# Fitting a minibinder to pyridoxamine 5-phosphate oxidase

A binder at this site on Luteipulveratus pyridoxamine 5-phosphate oxidase faces a mixed surface of positive charges, small hydrophobic patches and loops with exposed backbone. Covering it means displacing water, at a cost that new contacts must repay.

The target sequence: MAFLRAINVGGHTVTMARLRELVGELGYADVATFIASGNLIVTTDRTPRQVEKDVASGLEKALGYAVETYVRTPVELSAIGEAEPFGTVEDGHKVQVGFLTAALKADAARAVEDLSNDYDTLRVDGREIYWHTRGGVSGSLIKPAVFARTLTVPTTMRNVNTIRRLVAKYPPG

The starting minibinder, 65 residues long: GPVLTPDEQIEARQLVMFGDIYKAMAIKDPKERYEAVHKVIDDWDNKDVDDGQVIDAFSDLAHAQ

Predicted structure:
């Protein structure tokens, strides 16, 4: 599965039908999209790294702007959806998953986790950032500029419920 | 009544939210733009949408500042 950064929220729009068409033209089979958030599902024998590069390059060429692409296998997504790094989360709280192309160095991971406060809790594990808010995302006490300056690499966020819905629809195996 | 799957219902709500974000992102003044995007996210709080995508919009506003 490929997660595309900032599709339809970053000042450029593209239809899901257009995305499926473009990715199909790159040679990928069984191209599907999920809930218009730039979630692509493809069947391939290429490695996740190859898919990340192919899709990012092909979409930039066709659309005229950079599209950061983050690939996870169904097994990886199942593990991410089940991780629960914050344990049982109260009703009204939110958990987001930030995808990275590579794991952060330990110092960078600690710096991101140190942004945690009374409302926001951040955990970094592998190539994922887990972000718990004790209410809606708009209540976050983390300023976007501070987050960007601390992280220093691109990421794209999905609500953990999206990941769980994706895994339910496209299970491992 | 209309027969939308749960996924189609979520997608429909997200397309409306994305339209609202798109309009807010078109505001030229950086402070007004940030406040408008923040208000859109606040209005969509507690709706069944993927609110993670709007964090990407906030991050992009940080680059525009």
């Amino acid at each position: 599965m490929a997660f595309l950064r900032a599709i339809n929220v970053g000042g450029h729009t593209v239809t899901m039908a257009r995305l499926r068409e473009l990715v199909g033209e790159l040679g990928y089979a069984d191209v599907a999209t999920f809930i218009a958030s730039g979630n692509l599902i493809v069947t391939t024998d290429r490695t996740p790294r190859q898919v990340e590069k192919d899709v990012a390059s092909g979409l930039e060429k066709a659309l005229g702007y950079a599209v950061e692409t983050y690939v996870r296998t169904p097994v990886e997504l199942s593990a991410i959806g089940e991780a629960e790094p914050f344990g049982t989360v109260e009703d009204g709280h939110k958990v987001q998953v930030g995808f990275l192309t590579a794991a952060l160095k330990a110092d960078a991971a600690r710096a991101v986790e140190d942004l945690s406060n009374d409302y926001d809790t951040l955990r970094v594990d592998g190539r994922e950032i887990y972000w718990h808010t004790r209410g809606g995302v708009s209540g976050s006490l983390i300023k976007p500029a501070v987050f960007a300056r601390t992280l220093t690499v691109p990421t794209t966020m999905r609500n953990v419920n999206t990941i769980r819905r994706l895994v339910a629809k496209y299970p491992p195996g | 009544g209309p027969v939308l799957t749960p996924d189609e219902q979520i997608e429909a709500r997200q397309l409306v939210m994305f339209g609202d974000i798109y309009k807010a992102m078109a505001i030229k003044d950086p402070k007004e733009r940030y406040e408008a995007v923040h208000k859109v996210i606040d209005d969509w709080d507690n709706k069944d949408v993927d609110d993670g995508q709007v964090i990407d919009a906030f991050s992009d506003l940080a680059h525009a500042q």

All structures and binding changes here were computed, not measured in the lab. Each design was made from the best design so far and compared with it, and only improvements were carried forward.

## 1. A62P

Under A62P, the predicted interface became weaker. In the binder's third helix, Ala62 had rested against the target's Pro144 and Ala145. The variant could not be placed reliably, but proline lacks a backbone NH and may have disturbed the helix.

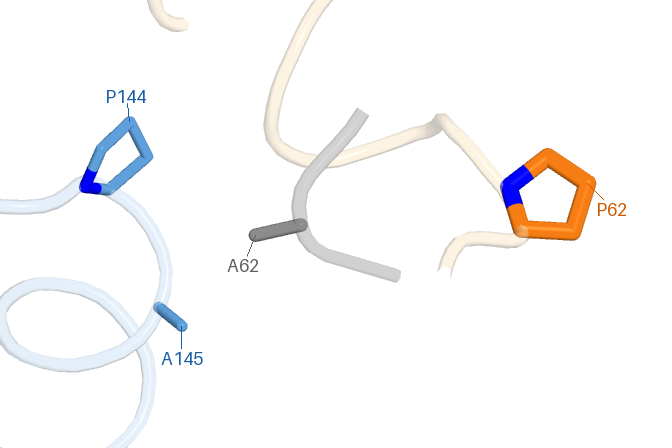
A62P laid onto the earlier pose, with the old side chain gray, the new one orange, and target Pro144 and Ala145 blue. Here and below, any dashes link polar atoms that lie close in one sampled model; some don't hold up in repeat predictions, and the text doesn't count them.

## 2. F58L

According to the model, F58L left binding about the same. Leucine in the third helix only grazed the target's Pro144, which phenylalanine had leaned on, suggesting that this contact contributed little. The binder kept Phe58.

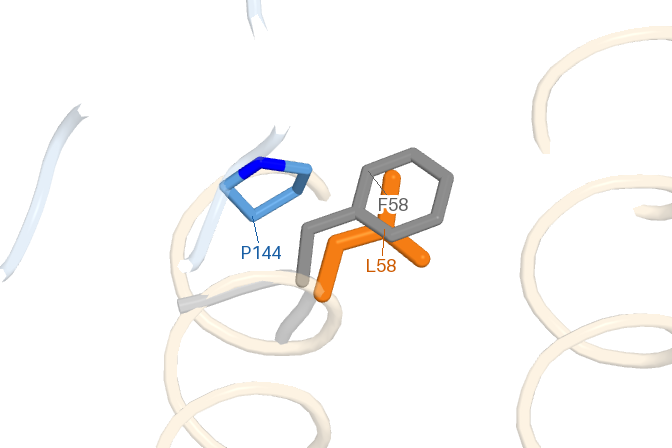
F58L beside target Pro144.

## 3. Q53E and S59L

Together, Q53E and S59L in the third helix strengthened predicted binding. Glutamate replaced glutamine's hydrogen bond to the target's Arg158 with a salt bridge, and bonded to Ser37 and the Gly38 backbone. Leucine exchanged serine's hydrogen bond to the target's Arg5 for hydrophobic contact with Pro144 and Phe147. Either could explain the gain, and both were carried forward.

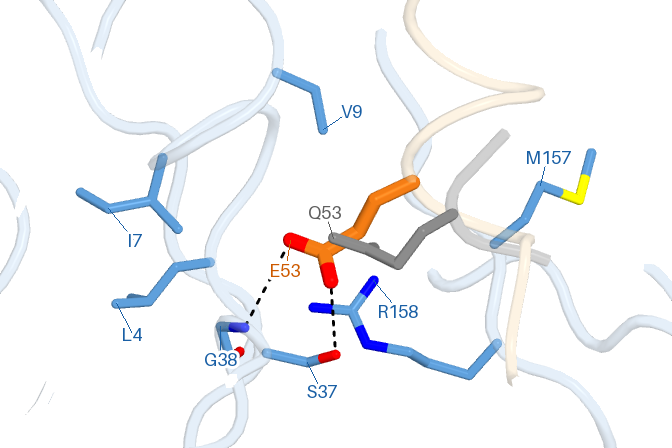
Q53E among target Ser37, Gly38 and Arg158.

## 4. D50L

The D50L variant was expected to bind less tightly than the best design so far. From the loop before the binder's third helix, Asp50 had hydrogen-bonded to the target's Thr162 and Asn159 backbone. Leucine met the target's Val137 instead, apparently a poor exchange.

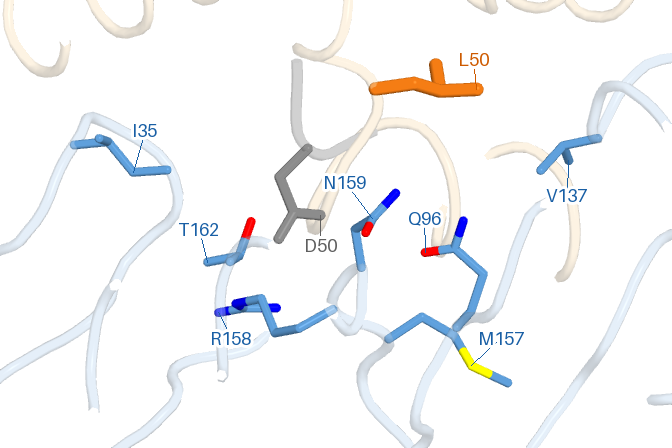
D50L with target Val137, Asn159 and Thr162.

## 5. D45S and D56L

With D45S and D56L, the modelled interface weakened. Serine in the second helix kept a backbone bond to the target's Lys94 but lost hold of Gly136, Val137 and Ser138. Leucine in the third gave up hydrogen bonds to the target's Thr156 and Met157 and found no lasting partner. Either loss could have mattered.

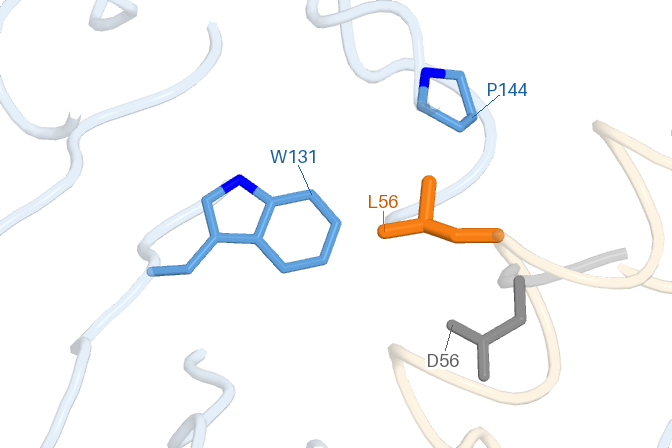
D56L near target Trp131 and Pro144, with the old binder laid onto the new pose.

## 6. Q14E and E53F

In the model, Q14E with E53F decreased binding. Position 14, in the binder's first helix, lost its hydrogen bond to the target's Ser37. Phenylalanine still touched the target's Val9 and Ser37 but could not reproduce glutamate's hydrogen bonds or its salt bridge to Arg158.

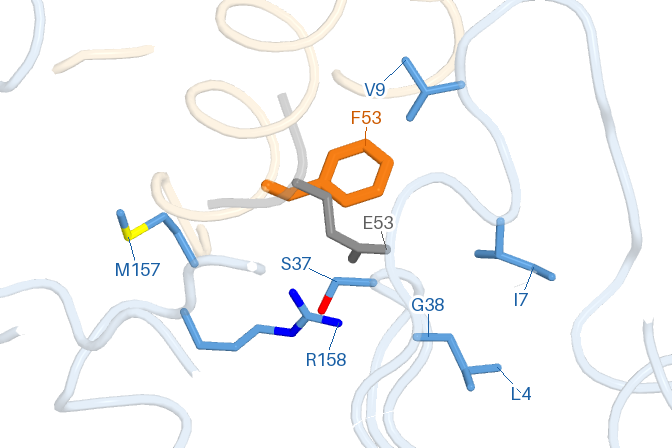
E53F with target Val9, Ser37 and Arg158.

## 7. D56V

Putting D56V in the binder weakened predicted binding. Valine nestled against the target's Arg5, Ala6, Thr156 and Met157, yet aspartate's hydrogen bonds to Thr156 and the Met157 backbone were gone. As leucine had hinted, polar bonding seemed to be this position's job.

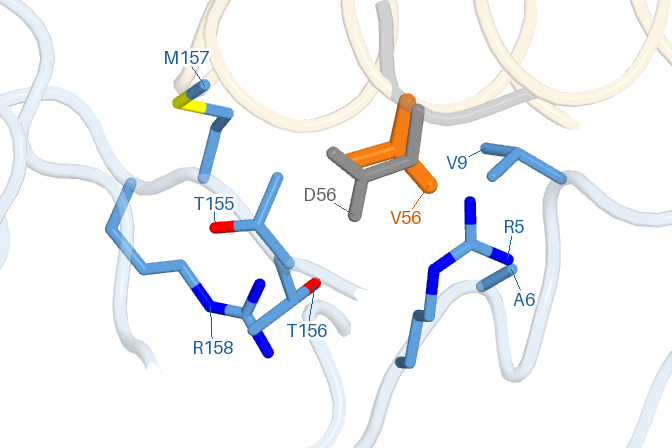
D56V among target Arg5, Ala6, Thr156 and Met157.

## 8. A57W and H63V

The variant with A57W and H63V, both in the third helix, was predicted to bind less tightly. For all its bulk, tryptophan reached only the target's Val9, as alanine had, while valine nearly lost histidine's contact with the target's Ala148. Their effects could not be separated.

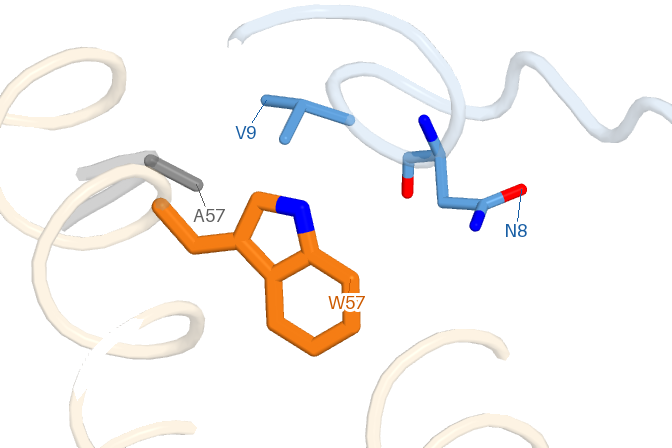
A57W beside target Asn8 and Val9.

## 9. D45E

Under D45E, the computed interface became stronger. Glutamate preserved aspartate's hydrogen bonds to the target's Val137 and Ser138, and the binder's neighboring Asn46 gained one to the target's Lys94. The longer side chain may have let the second helix sit more comfortably. D45E was carried forward.

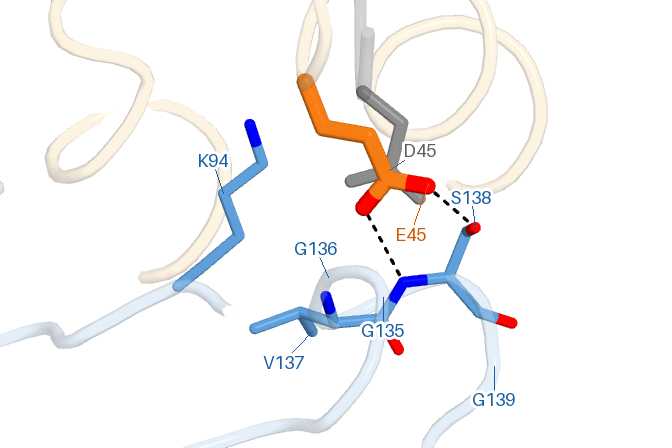
D45E with target Lys94, Val137 and Ser138.

## 10. F18N and D50W

According to the model, F18N with D50W sharply decreased binding. In the first helix, phenylalanine had covered the target's Asn8, Val9 and Ser37, whereas asparagine only bonded to the Ala36 backbone. Tryptophan, like leucine before it, traded the loop aspartate's hydrogen bonds for contact with the target's Val137.

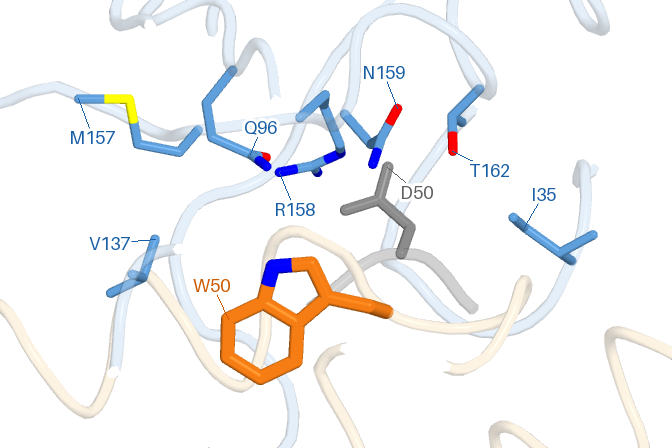
D50W with target Val137, Asn159 and Thr162.

## 11. D7V and E53Y

Combining D7V and E53Y weakened predicted binding. Valine in the first helix stayed against the target's Phe34 but forfeited aspartate's salt bridge to Lys169. Tyrosine reached the target's Ile7 backbone while giving up glutamate's hydrogen bonds to Ser37 and Gly38.

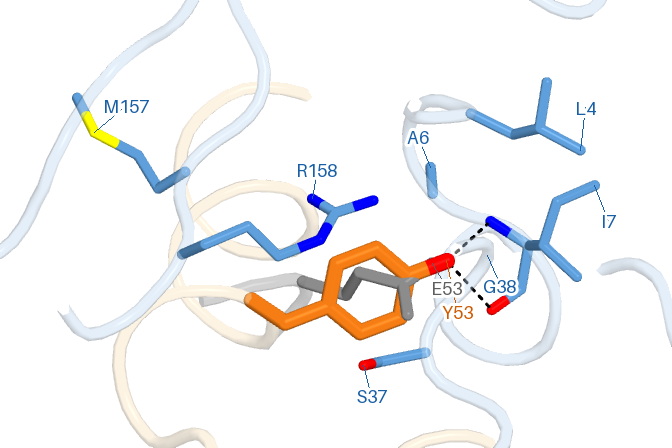
E53Y with target Ile7, Ser37 and Gly38.

## 12. Q14K

The Q14K variant was expected to bind far less tightly. The binder's Gln14 had lain against the target's Ile35 and hydrogen-bonded to Ser37. Lysine may have suited that spot poorly, but no dependable arrangement of the complex emerged to show why.

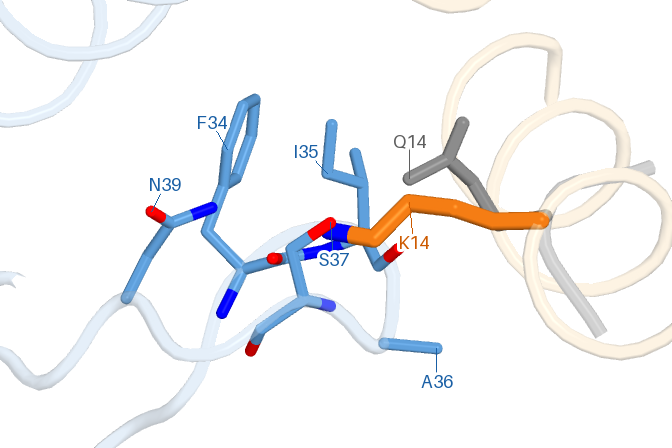
Q14K laid onto the earlier pose, near target Ile35 and Ser37.

## 13. E53Y

With E53Y alone, the predicted interface again became weaker. Tyrosine touched more of the target, including Ala6, Ile7 and Val9, but both it and the binder's Gln14 now lacked hydrogen bonds to the target's Ser37. The wider contact apparently could not replace that polar network.

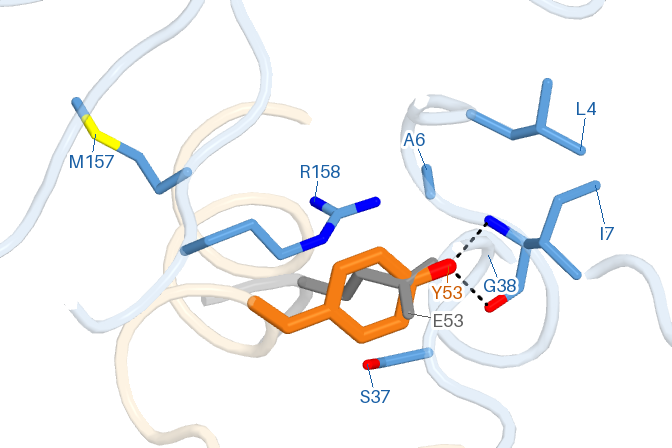
E53Y among target Ala6, Ile7 and Ser37.

## 14. Q14I

In the model, Q14I greatly decreased binding. Isoleucine sat against the target's Ile35 and Ala36 but could not hydrogen-bond to Ser37. Taken with the glutamate and lysine variants, this suggested a need for glutamine's neutral amide.

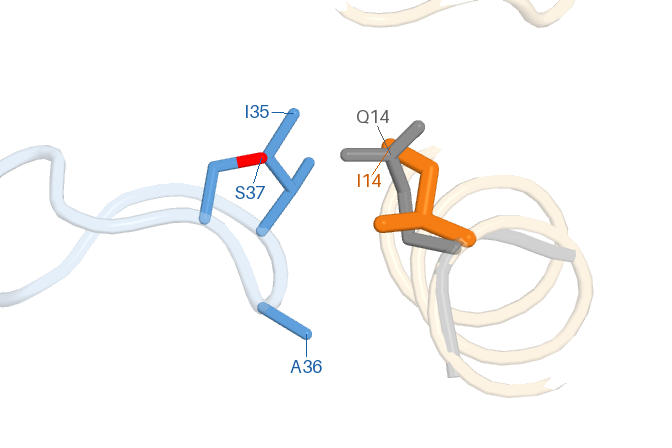
Q14I beside target Ile35, Ala36 and Ser37.

## 15. E11W and E53H

Introducing E11W and E53H weakened computed binding. Tryptophan in the first helix stayed on the target's Ile35 and Ala36 but lost the hydrogen bond to the Ala36 backbone. Histidine bonded to the target's Arg158 and Ser37 backbone, but let go of Gly38 and offered no negative charge.

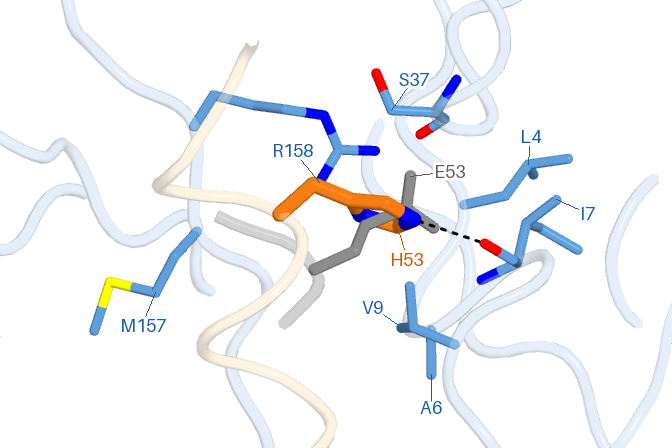
E53H with target Ala6, Ser37 and Arg158.

## 16. H38N and I55M

The variant carrying H38N and I55M was predicted to bind less tightly. Asparagine in the second helix lost histidine's hydrogen bond to the target's Ser138 backbone. Methionine in the third stayed by the target's Val137 but swapped Gln96 for Met157. Neither mutation was tried alone.

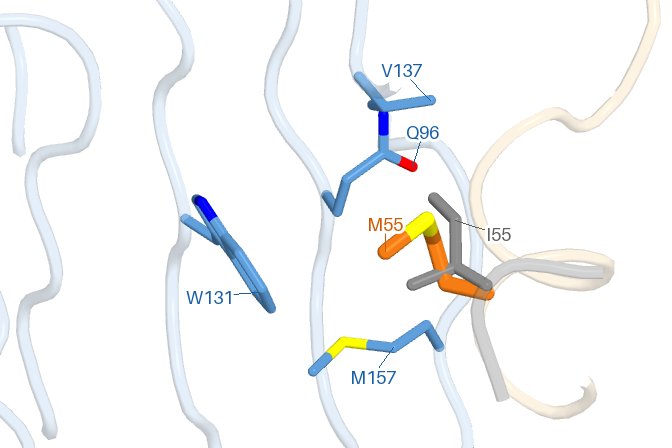
I55M among target Gln96, Val137 and Met157.

## 17. D48Y and D50W

Under D48Y and D50W, the modelled interface became much weaker. The binder's loop lost its salt bridge to the target's Arg165, along with position 50's hydrogen bonds to the target's Asn159 and Thr162. Neither ring found a firm hold, suggesting that this polar patch preferred small acidic side chains.

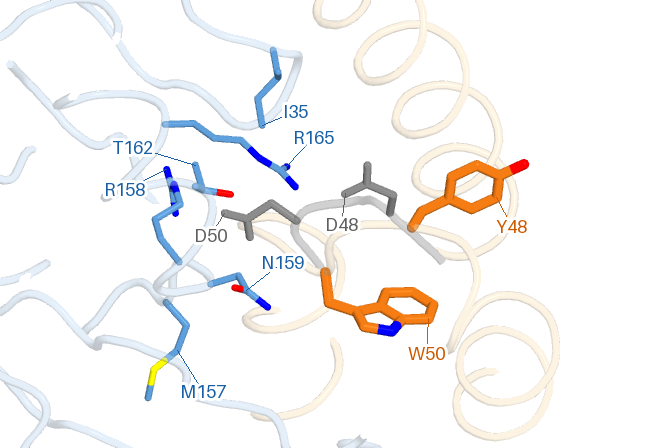
D48Y and D50W near target Asn159, Thr162 and Arg165.

## 18. D42K and D51Y

According to the model, D42K with D51Y increased binding. Lysine in the second helix still touched the target's Ser138, though without aspartate's hydrogen bond. Tyrosine in the loop retained a bond to the target's Gln96 and added contact with Val137 and Asn159. That extra coverage plausibly helped, though neither mutation was isolated. Both were kept.

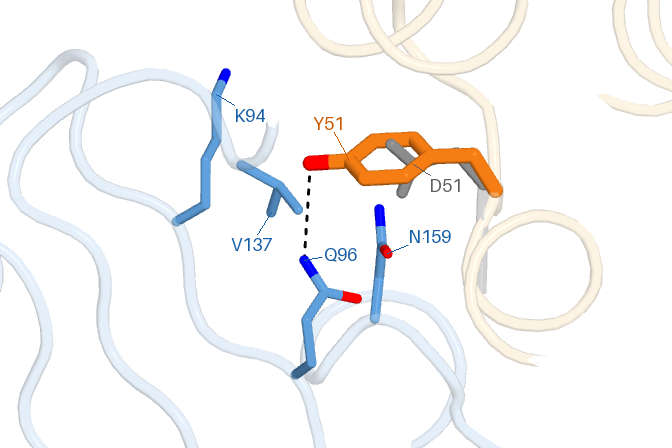
D51Y with target Gln96, Val137 and Asn159.

## What this target wants from a binder

Design 18 was the best overall, carrying D42K, D45E, D51Y, Q53E and S59L. Its interface was confidently modelled, and it ranked far above the start in predicted binding.

Its sequence: GPVLTPDEQIEARQLVMFGDIYKAMAIKDPKERYEAVHKVIKDWENKDVDYGEVIDAFLDLAHAQ

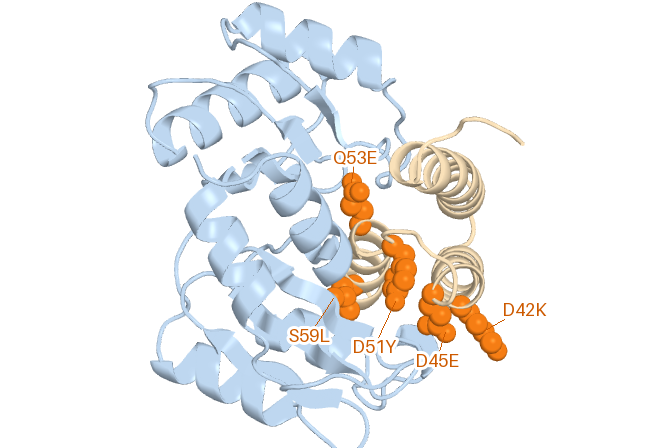
The final complex, with the target pale blue, the binder pale orange, and side chains that differ from the start as orange spheres.

The predictions favored a polar core on the binder: Gln14's amide facing the target's Ser37, Asp50 facing its Asn159 and Thr162, Glu53 by its Ser37, Gly38 and Arg158, and Asp56 by its Thr156 and Met157. Beside the target's Ser138, the binder's Glu45 did better than the shorter aspartate.

Around that core, they favored hydrophobic or aromatic cover, with the binder's Phe18 on the target's Val9, Tyr51 on its Val137, and Leu59 on its Pro144 and Phe147. The evidence for these came only from paired mutations, as it did for the salt bridges made by the binder's Asp7 and Asp48.

The predictions argued against proline at binder position 62, a charged or purely hydrophobic side chain at 14, and greasy or aromatic replacements for the acids at 50, 53 and 56, even when those touched more of the target.